Designing a minibinder against a bacterial DNA repair methyltransferase

The surface we are looking at belongs to a bacterial methylated-DNA--[protein]-cysteine S-methyltransferase. Our helical, 63-residue binder covers a stretch of helix and nearby loops, where charged side chains mingle with nonpolar ones. Every structure and binding effect you will meet here is predicted, not measured.

Here is the target: MAGPDKAAAGRGDRLGARNRAAHGRAHSAGGWSNEWDGRVRDTLEVAAASVTTELGPVWILATSAGLRGLGLGEREAPSAREARALGIRYVQRPRWTDPTRRSLEDYFAGREPALDVKLDLAEGSPFERRVWDVTRRVKYGTVVSYGTLAARIGVPGGARAVGNALGKNPVPIVVPCHRVIHGDKSIGGFSSGLKWKRFLLELERGQLELGWERGREKGSRIA

And here is the starting binder: MSNLEKIEKLEGSPVRQGVVVFEMFEEMSLEEIEKAIAEIKNPEKKKIAEKVFEGRKKVKAEE

The two are predicted to dock like this:
């Protein structure tokens, strides 16, 4: 996890999956080389859509198998030329993106959405997918530490490895890696930048203030 | 930070990394790209860069 993993050292530092694709790539349905090594996946059909937010677009990339990518920011979806160079064919398939788009519209409106859309995470290694599966269970409006998540995954002491896997998360928000922070409660890293991480955390923690809300917090707020 | 250092430190999904590499390569000559790829140490990053370079050549050939 680029930024997030380096953030273990003070948030926002290093460094990337150095995991050798060789060791699991051909066998575990995951890994970069299996994705683009000339099999059925030489050209991947992808539908794209977006949701507008205060921080820019959120791009939705989906295949027939499900949601494949979310990009936070203007430059997070490939252009048509970039897509062709990457072996991606953009197709018009609203049914592939609509469930995610609708859920994200609710999310950015401040509602807790049902982000139970089907995922297509074939690019991930078995370990990475396990991290993402467990991370998906971290509840809206809460946070956990990297160490706590590592223990939940069954690798206590593996916070760095967990952070690396989270840095590769193809579908932020739906797999809520923004909810994973350091044990000392510092924010940690985020592949799309800390501005996005802070925004998502703030959105979940009480951006819904009713007219009564300020009175409620003044009169009964504990902290 | 050099282009090589930027590639070695890429984050995000393979597709996201591929986009960043493609954009870097648009600023470089074919000779510069080949040299940069030869110097990449991380095997995963090297594969991404090689695939992007190959794809770029195919796109140009289709013009």

Each trial mutates the best design so far and is compared with it. Mutated residues are always the binder's.

1. Given Glu11 to Tyr, Ile48 to Val and Val59 to Met, the variant is expected to bind far less well. Val59, in helix 4, had rested against the target's Arg81, Arg84 and Ala85, while the other two only grazed the surface. No reliable pose emerges. Methionine may fit that spot poorly, but we cannot separate the mutations.

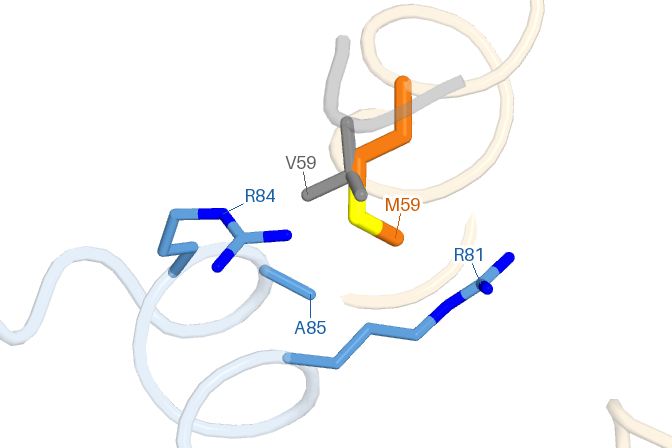
Val59 to Met, overlaid on the earlier pose near Arg81, Arg84 and Ala85, with the old side chain gray, the new orange and target residues blue. In every panel, a dashed line is a polar contact in that particular model; the text follows the consensus of the predictions, so the two can differ.

2. For Glu11 to Arg with Glu26 to Ile, the predicted outcome is a large loss, with no dependable pose. Isoleucine cannot keep the salt bridge from Glu26, in helix 2, to the target's Arg81. The charge reversal at loop position 11 may also contribute.

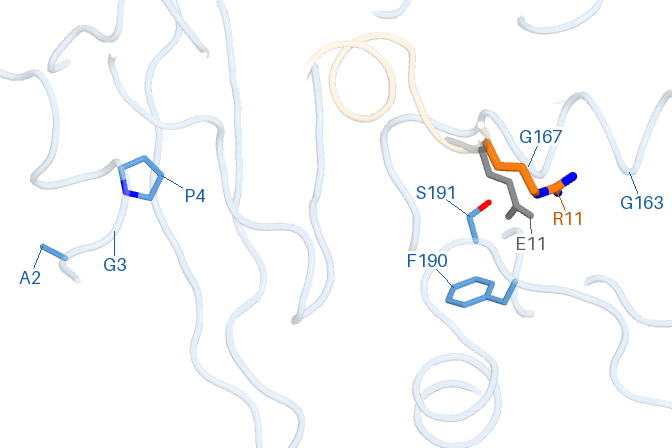
Glu11 to Arg near the target's Gly167, Phe190 and Ser191.

3. Gly12 to Ser underperforms the best design so far in the prediction. This loop glycine makes a backbone-to-backbone hydrogen bond with the target's Gly167. Serine loses it, and the binder shifts. That close approach probably suits a residue without a side chain.

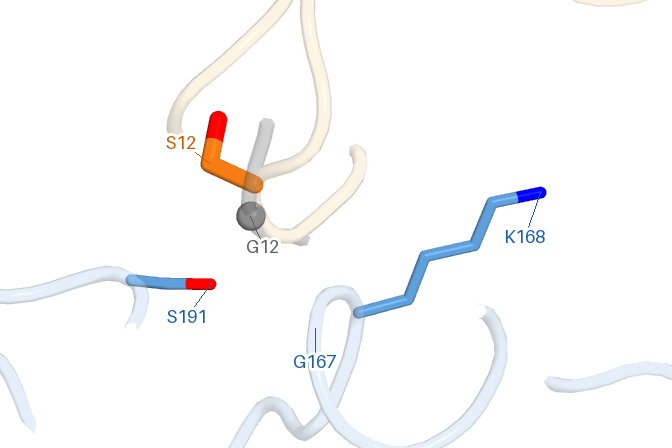
Gly12 to Ser beside the target's Gly167, Lys168 and Ser191.

4. With Arg16 to Asp, Glu23 to Met and Glu44 to Lys, predicted affinity falls sharply, and the placement becomes uncertain. Arg16 had paired with the target's Glu76, and Glu44 with its Lys168. Both reversals would turn attraction into repulsion, plausibly outweighing any relief from removing Glu23 beside the target's Glu82.

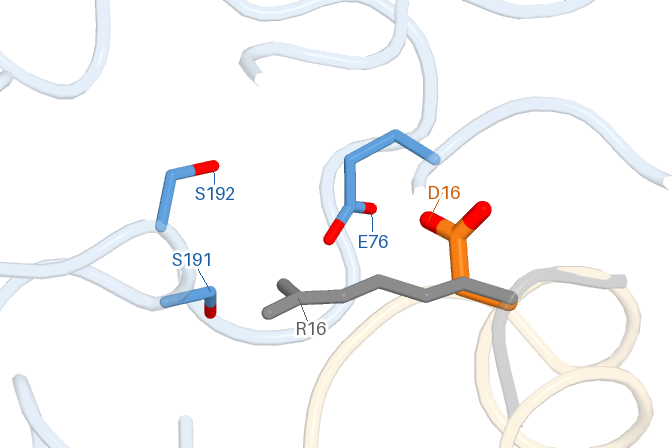
Arg16 to Asp, overlaid on the earlier pose near the target's Glu76, Ser191 and Ser192.

5. Our calculations indicate that Glu11 to Phe, Phe22 to Asn and Glu23 to Tyr strongly disfavor the complex, leaving no trustworthy pose. Phe22, in helix 2, had lain across the target's Arg81, Glu82 and Ala85. Small, polar asparagine would cover that surface poorly, though it is only one suspect.

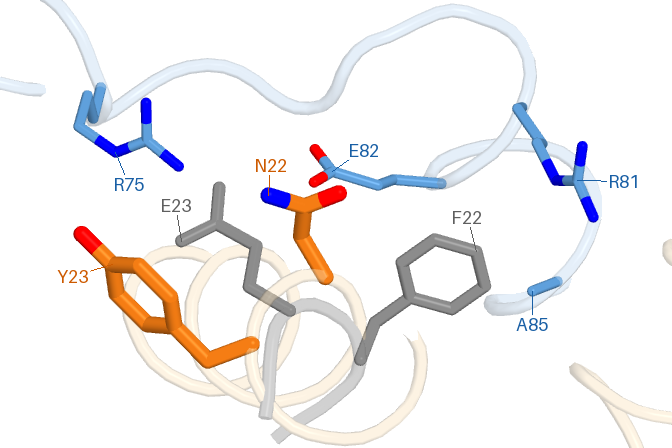
Phe22 to Asn and Glu23 to Tyr, overlaid on the earlier pose near the target's Arg75, Arg81, Glu82 and Ala85.

6. Next we model Leu10 to Ser, and it appears to impair binding. Neither residue keeps a contact with the target, yet the binder shifts and its Glu11 settles against the target's Ser191. Perhaps leucine supports the loop from within.

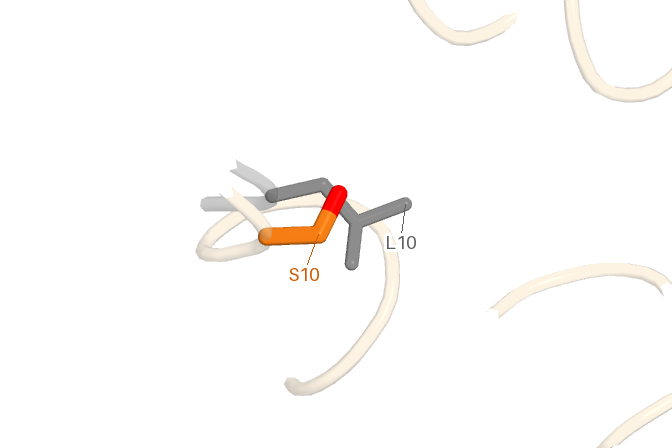
Leu10 to Ser, with no target residue close enough to draw.

7. Given Lys51 to Leu, the variant is expected to bind about as well as the best design so far. In helix 4, lysine skims the target's Trp32 and Ala85, and leucine only Ala85. Neither seems to contribute much, and we keep the starting design.

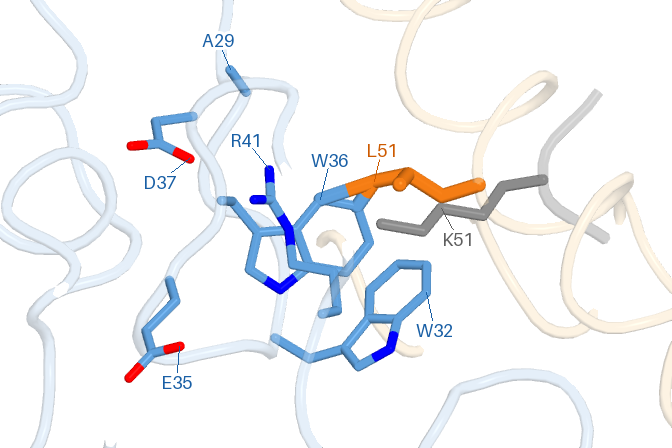
Lys51 to Leu near the target's Trp32, Glu35 and Asp37.

8. The computed outcome of Arg56 to Gln is an improvement. Both residues, in helix 4, merely brush the target's Ala85, so the contacts do not explain the gain. We carry Gln56 forward.

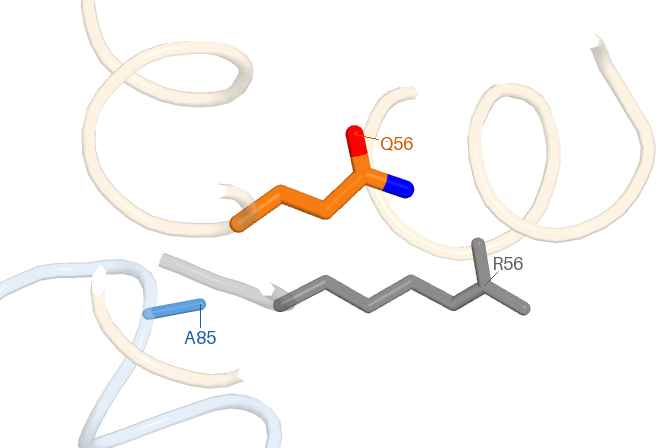
Arg56 to Gln beside the target's Ala85.

9. Val15 to Ile with Arg16 to Leu is predicted to outperform the best design so far. At the start of helix 2, Ile15 trades valine's packing on the target's Pro78 for lighter, broader contact, including Leu61 and Leu86. Leu16 gives up arginine's salt bridge to the target's Glu76 and hydrogen bond to the Arg75 backbone, and leans on Trp59 instead. Nonpolar burial may repay those losses. Both mutations stay.

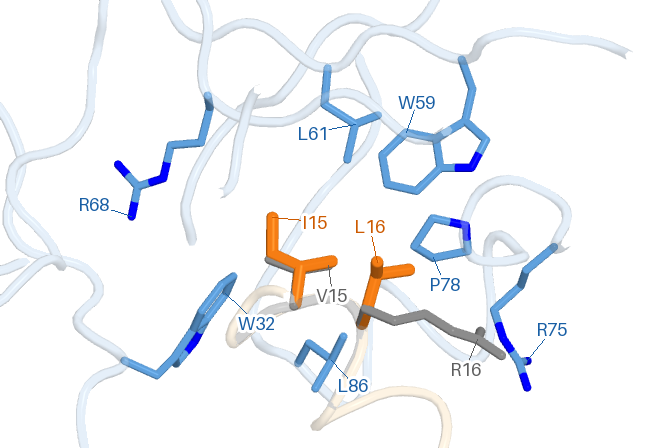
Val15 to Ile and Arg16 to Leu among the target's Trp59, Leu61, Arg75, Pro78 and Leu86.

10. For Glu62 to Met with Glu63 to Leu, modeled affinity drops steeply. At the binder's C-terminus, Met62 gains packing on the target's Arg84, but Leu63 loses the salt bridge to Arg81, and the pose moves. These arginines seem to prefer acidic partners here.

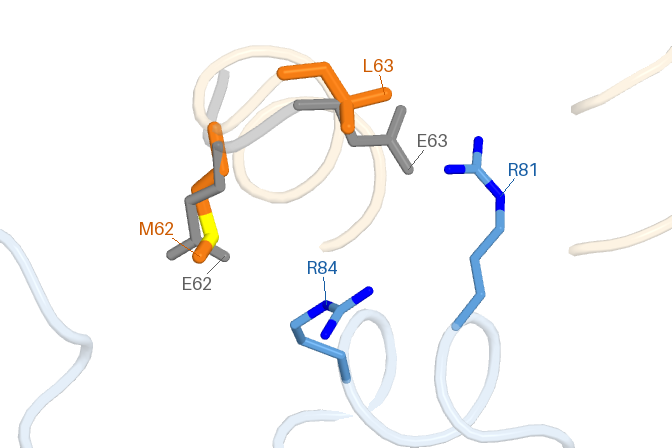
Glu62 to Met and Glu63 to Leu beside the target's Arg81 and Arg84.

11. Our calculations indicate that Ile15 to Asp, Leu16 to Glu and Ile40 to Leu weigh heavily against binding. The binder adopts a different pose, with both new acids pairing with the target's Arg160, while position 40 stays out of contact. The nonpolar patch around the target's Trp59 and Leu61 presumably accommodates these charges badly.

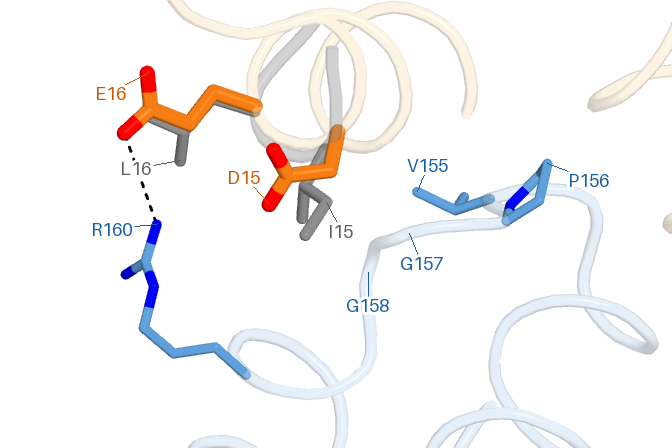
Ile15 to Asp and Leu16 to Glu near the target's Gly157, Gly158 and Arg160, with the old binder overlaid on the new pose.

12. Now we model Pro14 to Phe, Val20 to Glu and Val52 to Met, and they appear to enhance binding. Where proline met the target's Trp32, Phe14 lies against Glu123 and Lys168. Met52 reaches farther than valine, onto the target's Ala85 and Leu86, while position 20 still just grazes Arg75. The binder's Val19 and Glu44 also gain packing, on the target's Glu82 and Lys168 respectively. Fuller coverage probably helps, and all three mutations go forward.

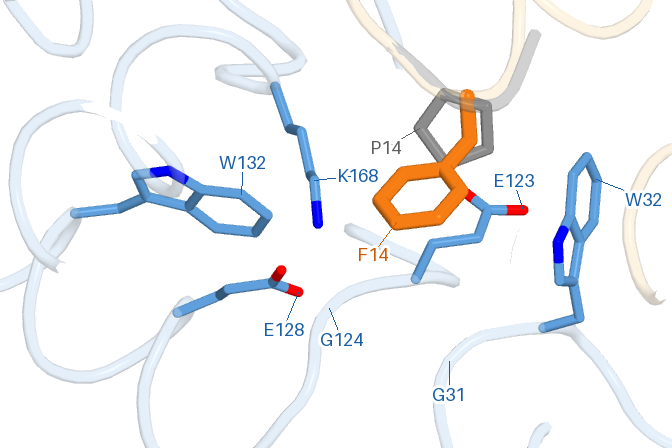
Pro14 to Phe near the target's Trp32, Glu123 and Lys168.

13. Given Phe14 to Glu and Gly55 to Ser, the variant is expected to fall far short, and it finds no convincing pose. Glutamate would replace the ring with a negative charge near the target's Glu123. Serine might also crowd the target's Ala85, which Gly55 lightly touched.

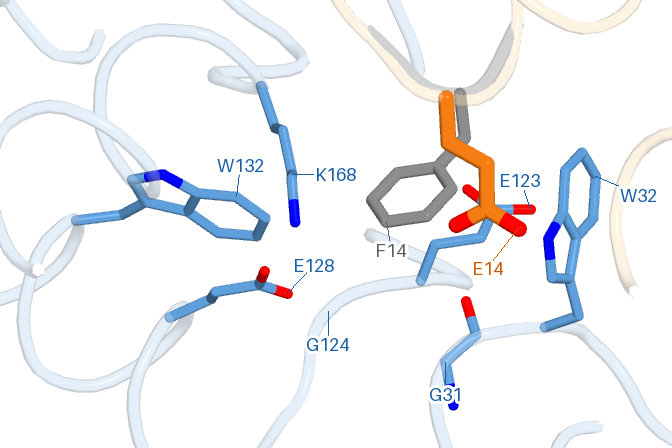
Phe14 to Glu, overlaid on the earlier pose near the target's Glu123, Glu128 and Lys168.

14. For Val19 to Leu, Phe22 to Ile and Glu23 to Lys, the predicted outcome is a loss. Both nonpolar replacements reach the target's Leu86, but Leu19 leaves Arg75, and Ile22 leaves Arg81 and Glu82. Glu23 had come to form a salt bridge with the target's Arg75, where lysine now puts like charges together. The binder's Glu44 and Met52 lose some packing too, so the cause may be shared.

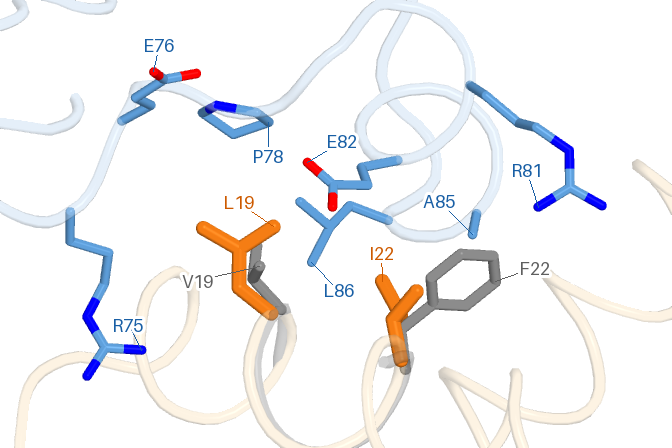
Val19 to Leu and Phe22 to Ile near the target's Pro78, Arg81, Glu82, Ala85 and Leu86.

15. Glu26 to Arg with Glu44 to Arg is predicted to trail the best design so far by a wide margin. Salt bridges to the target's Arg81 and Lys168 become like-charge encounters, and the binder's Glu23 loses its bridge to Arg75. Arg44 does pair with the target's Glu128, and the binder's Phe14 gains a backbone hydrogen bond to Glu123, but these apparently cannot compensate.

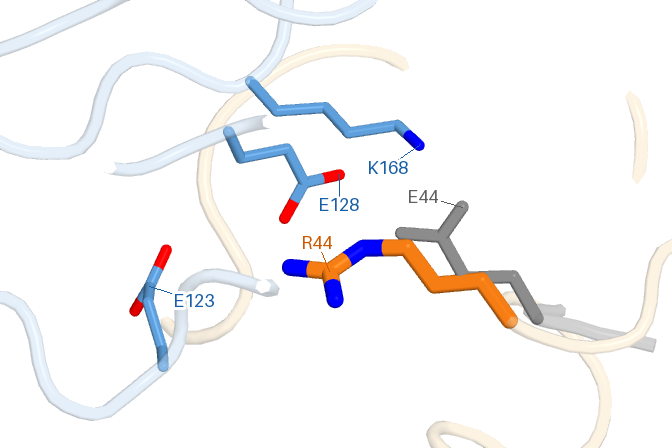
Glu44 to Arg among the target's Glu123, Glu128 and Lys168.

16. With Ile15 to Met and Glu23 to Ala, computed affinity stays about level. Met15 sits more firmly on the target's Leu61 and Pro78. Ala23 sheds both the attraction to its Arg75 and the repulsion from its Glu82. The pose shifts, and the binder's Glu44 loses packing on Lys168. Gains and losses may cancel, and neither mutation is kept.

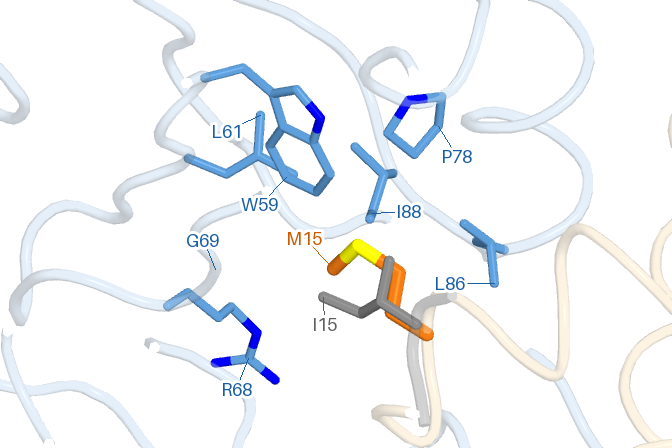
Ile15 to Met near the target's Trp59, Leu61, Pro78 and Leu86.

17. Our calculations indicate that Ser13 to Asp, Gln17 to Asp and Met52 to Ile strongly disfavor binding, with no reliable pose. Ser13 had skimmed the target from Gly167 to Pro170, and Gln17 its Lys168. Aspartates may be costly to bury there, and branched isoleucine may lack methionine's reach toward the target's Ala85 and Leu86.

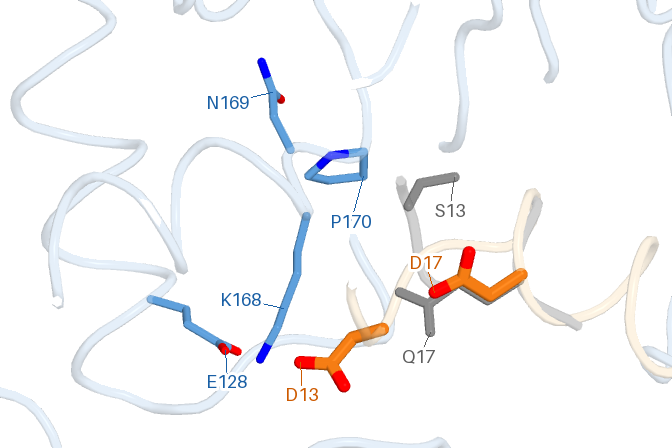
Ser13 to Asp and Gln17 to Asp, overlaid on the earlier pose near the target's Glu128, Lys168, Asn169 and Pro170.

The best design overall comes from trial 12. It carries Phe14, Ile15, Leu16, Glu20, Met52 and Gln56, has a confidently modeled interface, and is predicted to bind far better than the start.

Here is its sequence: MSNLEKIEKLEGSFILQGVEVFEMFEEMSLEEIEKAIAEIKNPEKKKIAEKMFEGQKKVKAEE

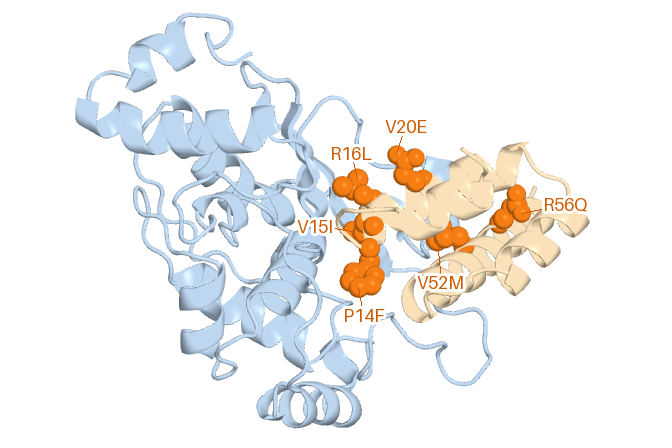
The final complex, with the target pale blue, the binder pale orange and the side chains that differ from the start as orange spheres.

So what does this target want? Remembering that most mutations came in groups, the predictions favor a nonpolar center. That means Phe14 against the target's Glu123 and Lys168, aliphatic residues at binder positions 15 and 16 near its Leu61 and Trp59, and Val19, Phe22, Met52 and Val59 along its surface from Pro78 to Leu86.

Around that center, they favor acids facing the target's positive charges: Glu26 and Glu63 at Arg81, Glu62 at Arg84, and Glu44 at Lys168. Binder position 23 looks more negotiable. They also favor Gly12 for its backbone bond to the target's Gly167, and Leu10 and Gln56 despite little or no contact. They argue against acids at binder positions 14 to 16, positive charges at 26 and 44, and nonpolar replacements for the terminal glutamates.